Engineer: The target is deoxyuridine 5'-triphosphate nucleotidohydrolase from Alveolata, an enzyme that hydrolyses dUTP. Its site consists of several strands and neighbouring loops, faced by two helices of a 74-residue minibinder.

Target sequence: MHLKLQCLNDEARHLYGKHGHYKPGDSGLDLFCVAEEQTIKAGETAFIKLGLKASAWNSEGKNVSFLLFPRSSISKTPLRLANSVGLIDAGYRGELMAAVDNIKTVDHTVKRGDRLVQAVSFSGEPLTFEIDAEPKEAN

Starting binder: HPLGPPTTPADAVAYARRLRHLAIVERDVQKLLRIQRELLRFLAATGDPGRRRRLRRIIGMTDDALADTRARAQ

Backbone model:
Amino acid sequence: MHLKLQCLNDEARHLYGKHGHYKPGDSGLDLFCVAEEQTIKAGETAFIKLGLKASAWNSEGKNVSFLLFPRSSISKTPLRLANSVGLIDAGYRGELMAAVDNIKTVDHTVKRGDRLVQAVSFSGEPLTFEIDAEPKEAN
Amino acid sequence: HPLGPPTTPADAVAYARRLRHLAIVERDVQKLLRIQRELLRFLAATGDPGRRRRLRRIIGMTDDALADTRARAQ
């Protein structure tokens, strides 16, 4: 599965442009929290912006759906995915977000560069990605 | 079932939240089991060693997600 990524801001371009946690053929691509700081209160559901638009393409050049999984490190936080696993439809062109619940009794703060989730191929094809140059802002 | 009807207005909010939470956990468990069934079907259908290795890792991620999701019912 080949991901075409559009970075939506300079923070995302910095984080994804030097993605040191990816190797070609990995099962998942780690995604970053892009807000400088975001506090999720105990018992709150929040959306965490990942600073990307993405499209996924299979080895036949067909646009396909992909999965958004929690990383194993999420278990060290009070956060869990509100939907356990995200299914990103092939036609979805909005910003990628992680919906999280704080299921414990303490507030938790995520910071820019934190990695809570990963993009995963549904078919087990090798995962590759490219970063498209940001077009001149139309927004 | 595990909770009796609330006896105060404050207990009613907590009770409704608890029931919603348990329903969401059950729905998420069933979704993960369906995803894992499809991944196992893909694994059975391919002989490619690299693809099999990636699919086994993704299936392991679904096992971890199931454990985390079930823990939310506690």

How do they fit together?

Analyst: Every structure and binding outcome here is computed, not measured. The binder's first helix runs from target Asn83 and Val85 to Leu67 and Phe122. Its second helix reaches from the target loop around Gly124, across Val120 and Phe69, to Ser84.

Engineer: Each round edits the best design so far. What does Ile35Leu/Arg51Glu/Arg54Phe do to the starting binder?

Analyst: Predicted affinity decreases sharply. Originally, binder Ile35 rests against target Leu67 and Phe122, while the arginines hydrogen-bond to the backbone of target Ser123 and Gly124. The variant has no reliable placement. Losing those hydrogen-bond donors may matter, but the edits cannot be judged separately.

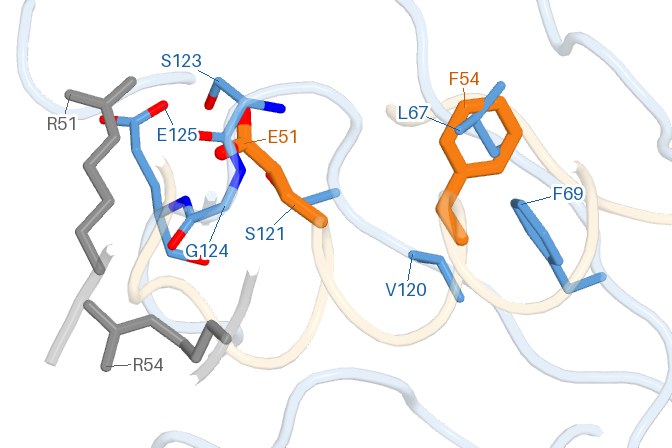
Arg54Phe and Arg51Glu are overlaid on the earlier pose near target Ser123, Gly124 and Glu125, with old side chains gray, new ones orange and target residues blue. Only one of the repeated predictions is pictured each time, with dashes for its possible hydrogen bonds; some don't hold up in repeat predictions, and the text doesn't count them.

Engineer: What about Thr69Asn, in the second helix?

Analyst: Predicted binding is essentially unchanged, so threonine stays. Both small polar side chains hydrogen-bond to target Ser84, which may make them interchangeable. Elsewhere, binder Arg57 loses contact with target Ser27.

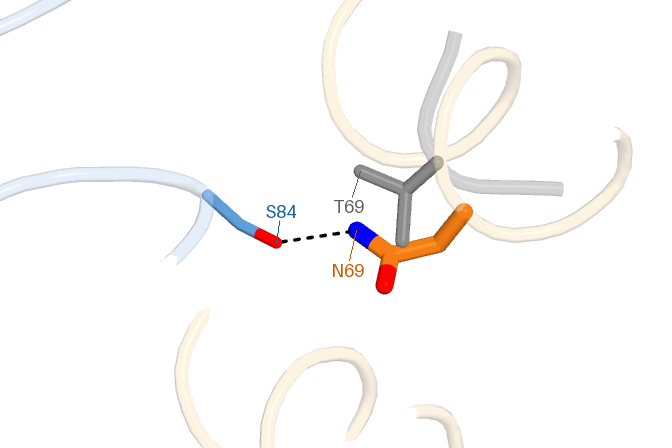
Thr69Asn is shown with target Ser84.

Engineer: And Leu39Phe, in the first helix?

Analyst: The modelled interaction is about as strong, and the edit is set aside. The larger ring keeps leucine's contact with target Phe122 and adds Leu67 and Ser121. Other packing shifts, and binder Thr69 loses its bond to target Ser84, so gains and losses may cancel.

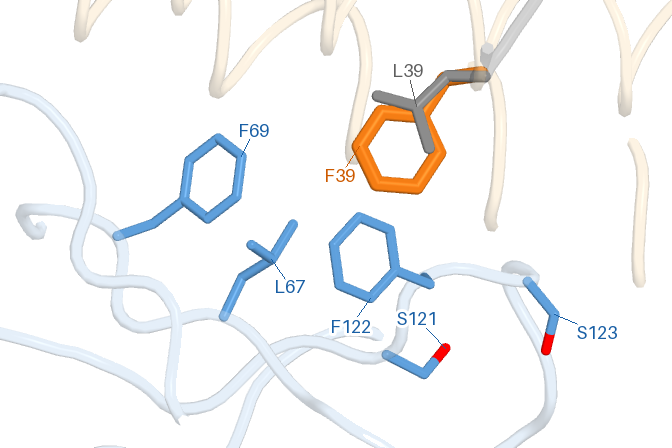
Leu39Phe is shown with target Leu67, Ser121 and Phe122.

Engineer: How does Lys31Ser fare on that helix?

Analyst: Predicted affinity holds level, so lysine stays. It hydrogen-bonds to the backbone of target Asn83 and Val85, whereas the short serine finds no lasting partner. A new bond from binder Arg27 to target Asn83 may compensate.

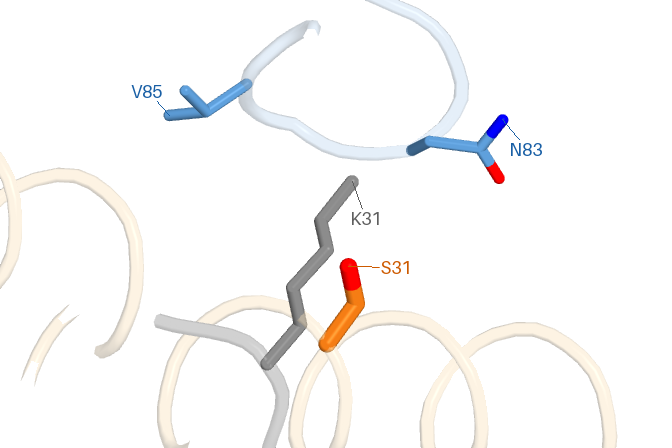
Lys31Ser is shown with target Asn83 and Val85.

Engineer: What comes of Leu32Phe/Phe42Ser/Arg51Val?

Analyst: It is predicted to bind about equally well and is not kept. Binder Phe32 adds target Phe69 and Ser84 to leucine's contact with Val85, while Ser42 gives up most of the old ring's packing against target Phe122 and Ser123. Binder Val51 still meets target Gly124 but loses the bond to Ser123. Among other shifts, binder Asp68 gains a salt bridge to target Arg80, perhaps helping offset the losses.

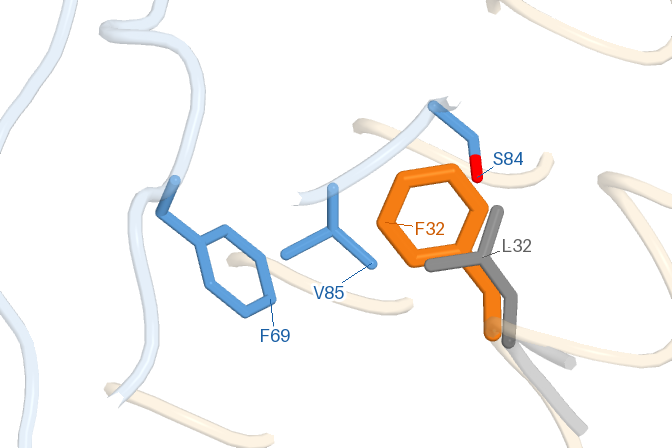
Leu32Phe is shown with target Phe69, Ser84 and Val85.

Engineer: What does Asp68Glu do, late in the second helix?

Analyst: It is predicted to boost binding and becomes the best design so far. Aspartate has no stable contact, while the longer glutamate just reaches target Arg80 and Ile103. Binder Arg72 also trades its hydrogen bond to target Ser84 for a salt bridge with target Asp101. That charge pairing plausibly contributes to the gain.

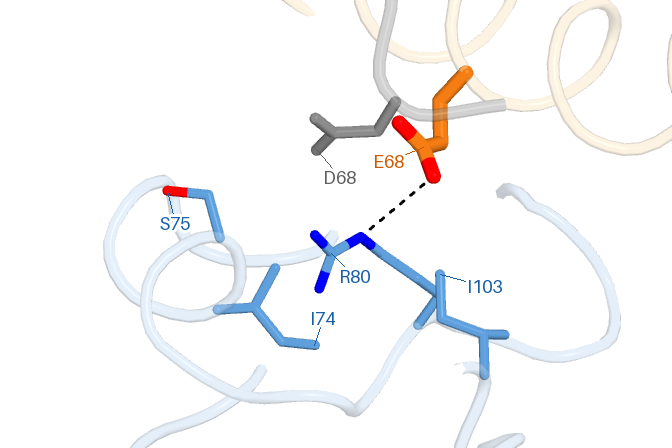
Asp68Glu is shown with target Arg80 and Ile103.

Engineer: And Arg51Ala/Met61Leu/Arg72Tyr, all along that helix?

Analyst: The modelled interaction gets much weaker, with no dependable pose. The edits remove the side chain bonding to target Ser123, reshape one lying against target Phe69 and Val120, and take away the charge paired with target Asp101. Any of these could be responsible.

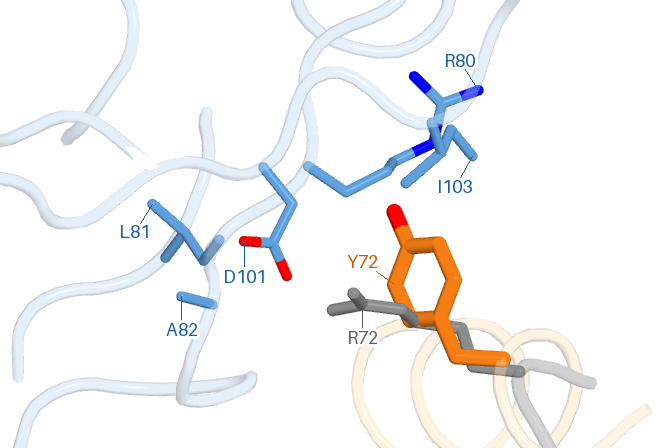
Arg72Tyr is overlaid on the earlier pose near target Arg80, Asp101 and Ile103.

Engineer: How about Asp28Ser/Arg51Tyr/Glu68Lys?

Analyst: This is predicted to bind far worse, and its placement is uncertain. Beforehand, binder Asp28 lies against target Asn83 and Ser84, and binder Arg51 bonds to target Ser123. Lysine at binder position 68 could be repelled by target Arg80, though this round does not isolate that effect.

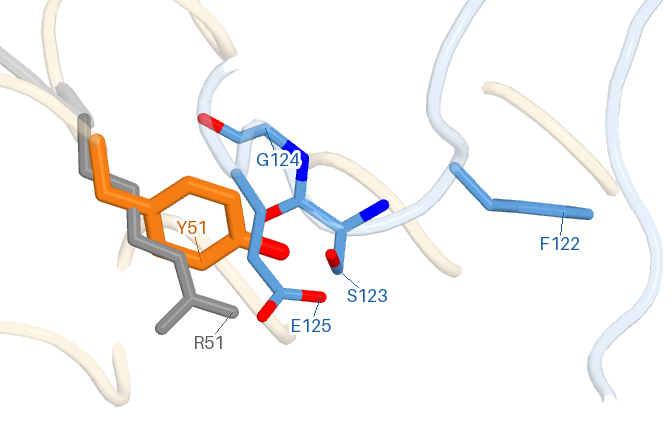
Arg51Tyr is overlaid on the earlier pose near target Ser123 and Gly124.

Engineer: What happens with Glu68Met alone?

Analyst: Predicted affinity decreases, so glutamate stays. Methionine makes fuller contact, lying against target Pro70, Ile74 and Arg80, and binder Arg72 gains packing too. The likely lesson is that a negative charge near target Arg80 is worth more than added nonpolar contact.

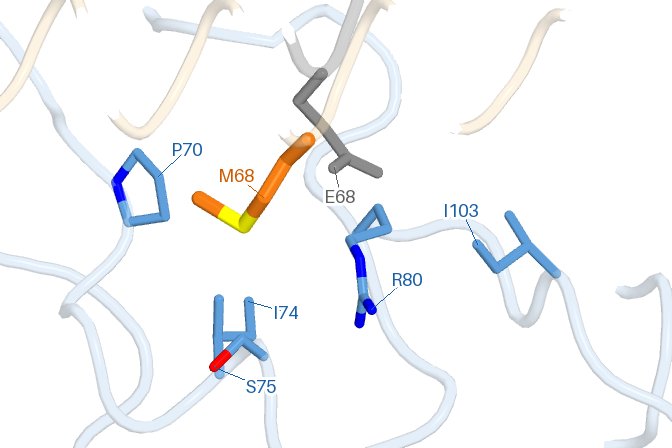
Glu68Met is shown with target Pro70, Ile74 and Arg80.

Engineer: And Arg51Pro?

Analyst: It is predicted to diminish binding greatly, leaving no trustworthy pose. Proline cannot replace arginine's hydrogen bond to target Ser123, but neither can the valine tolerated in an earlier combination. Distortion of the second helix by proline's ring is therefore a plausible cause.

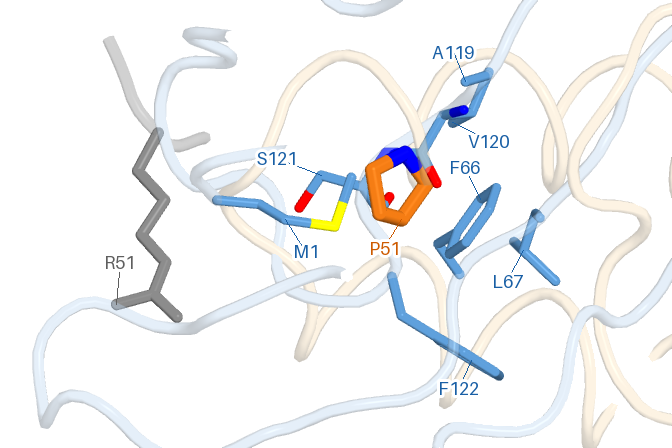
Arg51Pro is overlaid on the earlier pose, with target Leu67, Val120 and Phe122 among the residues drawn.

Engineer: Back on the first helix, what does Asp28Tyr do?

Analyst: Predicted affinity stays about the same, and the edit is not adopted. Aspartate touches target Asn83 and Ser84, while tyrosine meets only Asn83. The extra aromatic bulk seems to offer this polar loop nothing useful.

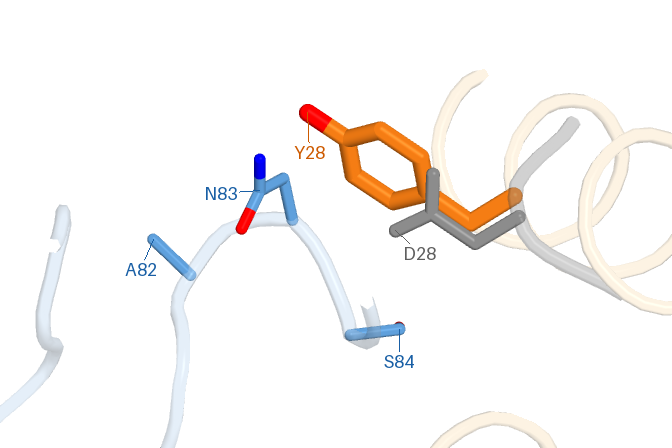
Asp28Tyr is shown with target Ala82, Asn83 and Ser84.

Engineer: What about Arg54Gln/Ile58Trp/Glu68Trp?

Analyst: The modelled interaction gets far weaker, and no clear arrangement emerges. Before the edits, binder Arg54 bonds to the backbone of target Gly124, Ile58 sits against target Phe69 and Val120, and Glu68 lies near target Arg80. Crowding by the tryptophans and loss of charge are both possible causes.

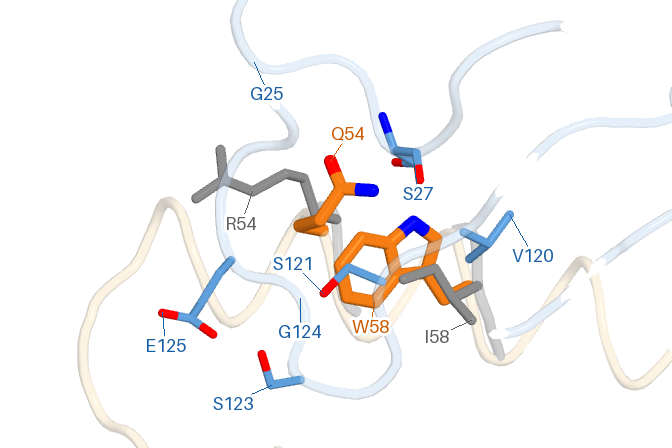
Ile58Trp and Arg54Gln are overlaid on the earlier pose near target Ser27, Val120 and Gly124.

Engineer: How does Arg72Asn fare?

Analyst: Predicted affinity decreases steeply, and the binder cannot be placed with confidence. Short, neutral asparagine cannot reproduce arginine's salt bridge to target Asp101. As a single edit, this suggests that the design relies on a long, positive side chain at this end of the second helix.

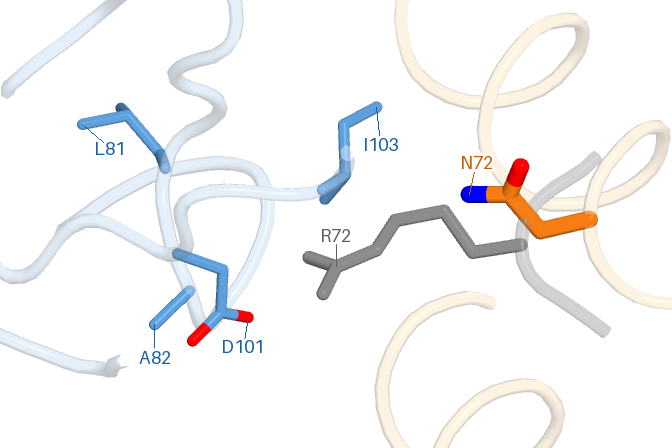
Arg72Asn is shown with target Asp101 and Ile103.

Engineer: What does Ala65Gln do, two turns earlier?

Analyst: It is predicted to bind far better, and joins Glu68 in the best design so far. Alanine only grazes target Val85. Glutamine reaches target Phe69 and Pro70 and hydrogen-bonds to the Ser84 backbone, so it appears to fill unused space while satisfying a polar group. Binder Lys31 and Thr69 also gain packing against target Val85 and Ser84, respectively.

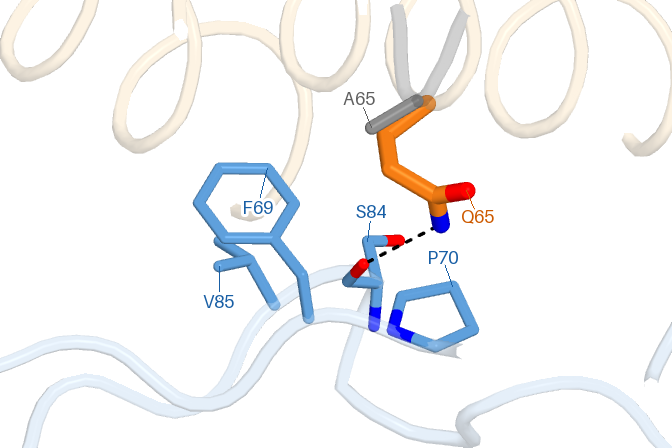
Ala65Gln is shown with target Phe69, Pro70, Ser84 and Val85.

Engineer: And Ile24Gln/Asp28Asn/Leu39Gln, on the first helix?

Analyst: The modelled interaction gets stronger, and all three edits carry forward. Binder Asn28 keeps aspartate's contacts with target Asn83 and Ser84, including a hydrogen bond to Ser84, and adds a bond to the Ala82 backbone. Its amide can donate a hydrogen bond, which a carboxylate cannot. Binder Gln24 brushes target Ala82, where isoleucine has no lasting contact, and Gln39 trades leucine's packing against target Phe122 for light contact with Leu67, Phe69 and Phe122. The new bond may help, but no edit can be credited alone.

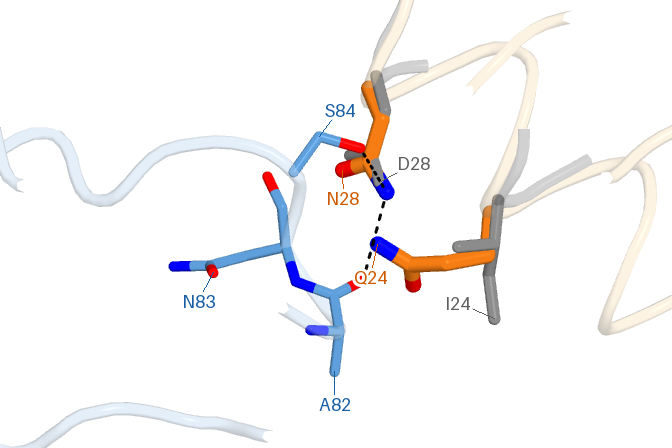
Asp28Asn and Ile24Gln are shown with target Ala82, Asn83 and Ser84.

Engineer: What comes of Ile35Trp on the same helix?

Analyst: It is predicted to diminish binding severely, so isoleucine stays. Isoleucine nestles against target Leu67 and Phe122, whereas tryptophan has no stable target contact and the binder sits differently. The large ring probably does not fit that hydrophobic space.

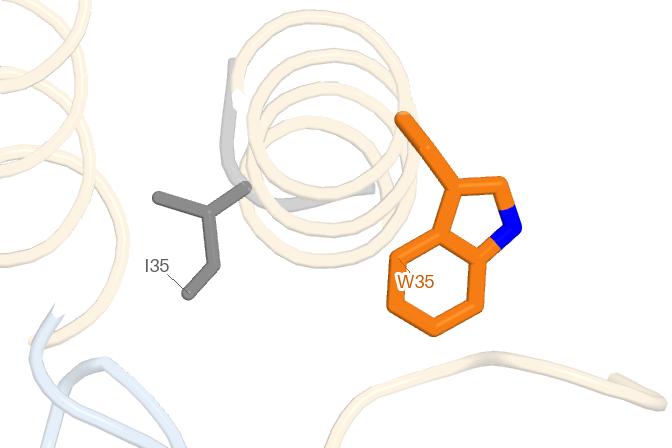
Ile35Trp is shown with the old binder overlaid on the new pose and no target residue close enough to draw.

Engineer: How about Arg57Glu/Ile58Thr/Glu68Asp, on the second helix?

Analyst: Predicted binding is much the same, so these edits are not kept. Binder Glu57 hydrogen-bonds to target Ser27, which arginine only skims, and Thr58 preserves isoleucine's contact with target Val120. Binder Glu68 by now forms a salt bridge with target Arg80, and aspartate does too. Preserving these roles may explain the result, while new contacts from binder Arg53 and Arg54 to target Gly25 and Ser27 bring no evident net gain.

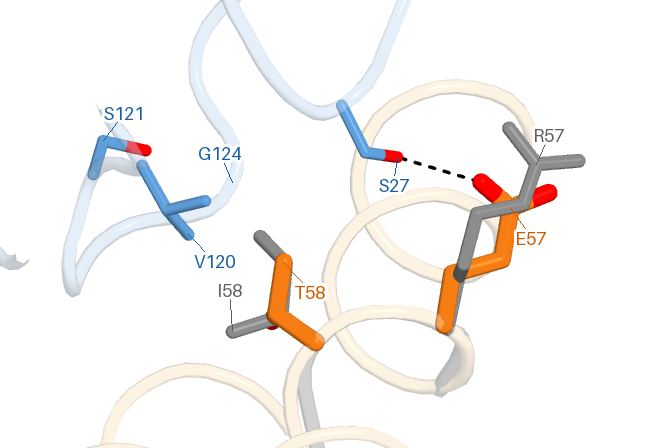
Ile58Thr and Arg57Glu are shown with target Ser27 and Val120.

Engineer: Which design is best overall?

Analyst: The one carrying Ile24Gln/Asp28Asn/Leu39Gln/Ala65Gln/Asp68Glu. It is predicted to bind far better than the start, with a confidently modelled interface.

Final binder: HPLGPPTTPADAVAYARRLRHLAQVERNVQKLLRIQREQLRFLAATGDPGRRRRLRRIIGMTDDQLAETRARAQ

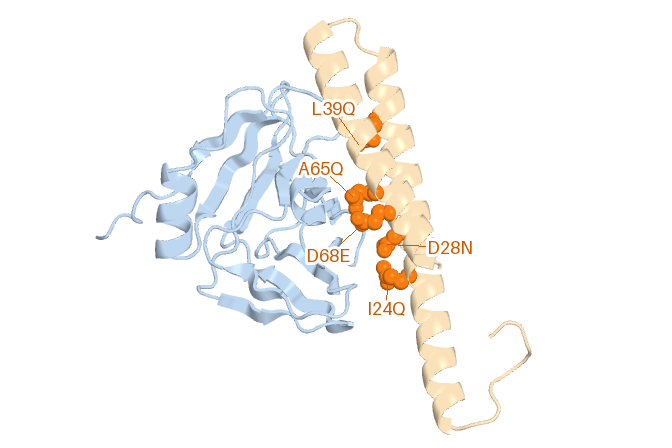
The final complex shows the target in pale blue and the binder in pale orange, with side chains that differ from the start as orange spheres.

Engineer: What does this target want from a binder?

Analyst: The predictions favor a hydrophobic centre with polar and charged edges. Binder Leu32, Ile35, Phe42, Ile58 and Met61 cover target Val85, Leu67, Phe122, Val120 and Phe69. Binder Asn28 and Lys31 bond to the target loop from Ala82 to Val85, while binder Arg51 and Arg54 hold the backbone of target Ser123 and Gly124. Single edits most clearly support three binder residues: Gln65, which combines packing with a backbone hydrogen bond, an acid at 68 facing target Arg80, and Arg72 facing target Asp101.

The predictions disfavor tryptophan at binder position 35, proline at 51, and loss of charge at 68 or 72. Binder positions 28, 31, 39 and 69 tolerate some change, but aromatic bulk at 28 or 39 brings no predicted benefit. Added reach is favored where it supplies a matching charge or hydrogen bond without crowding the centre.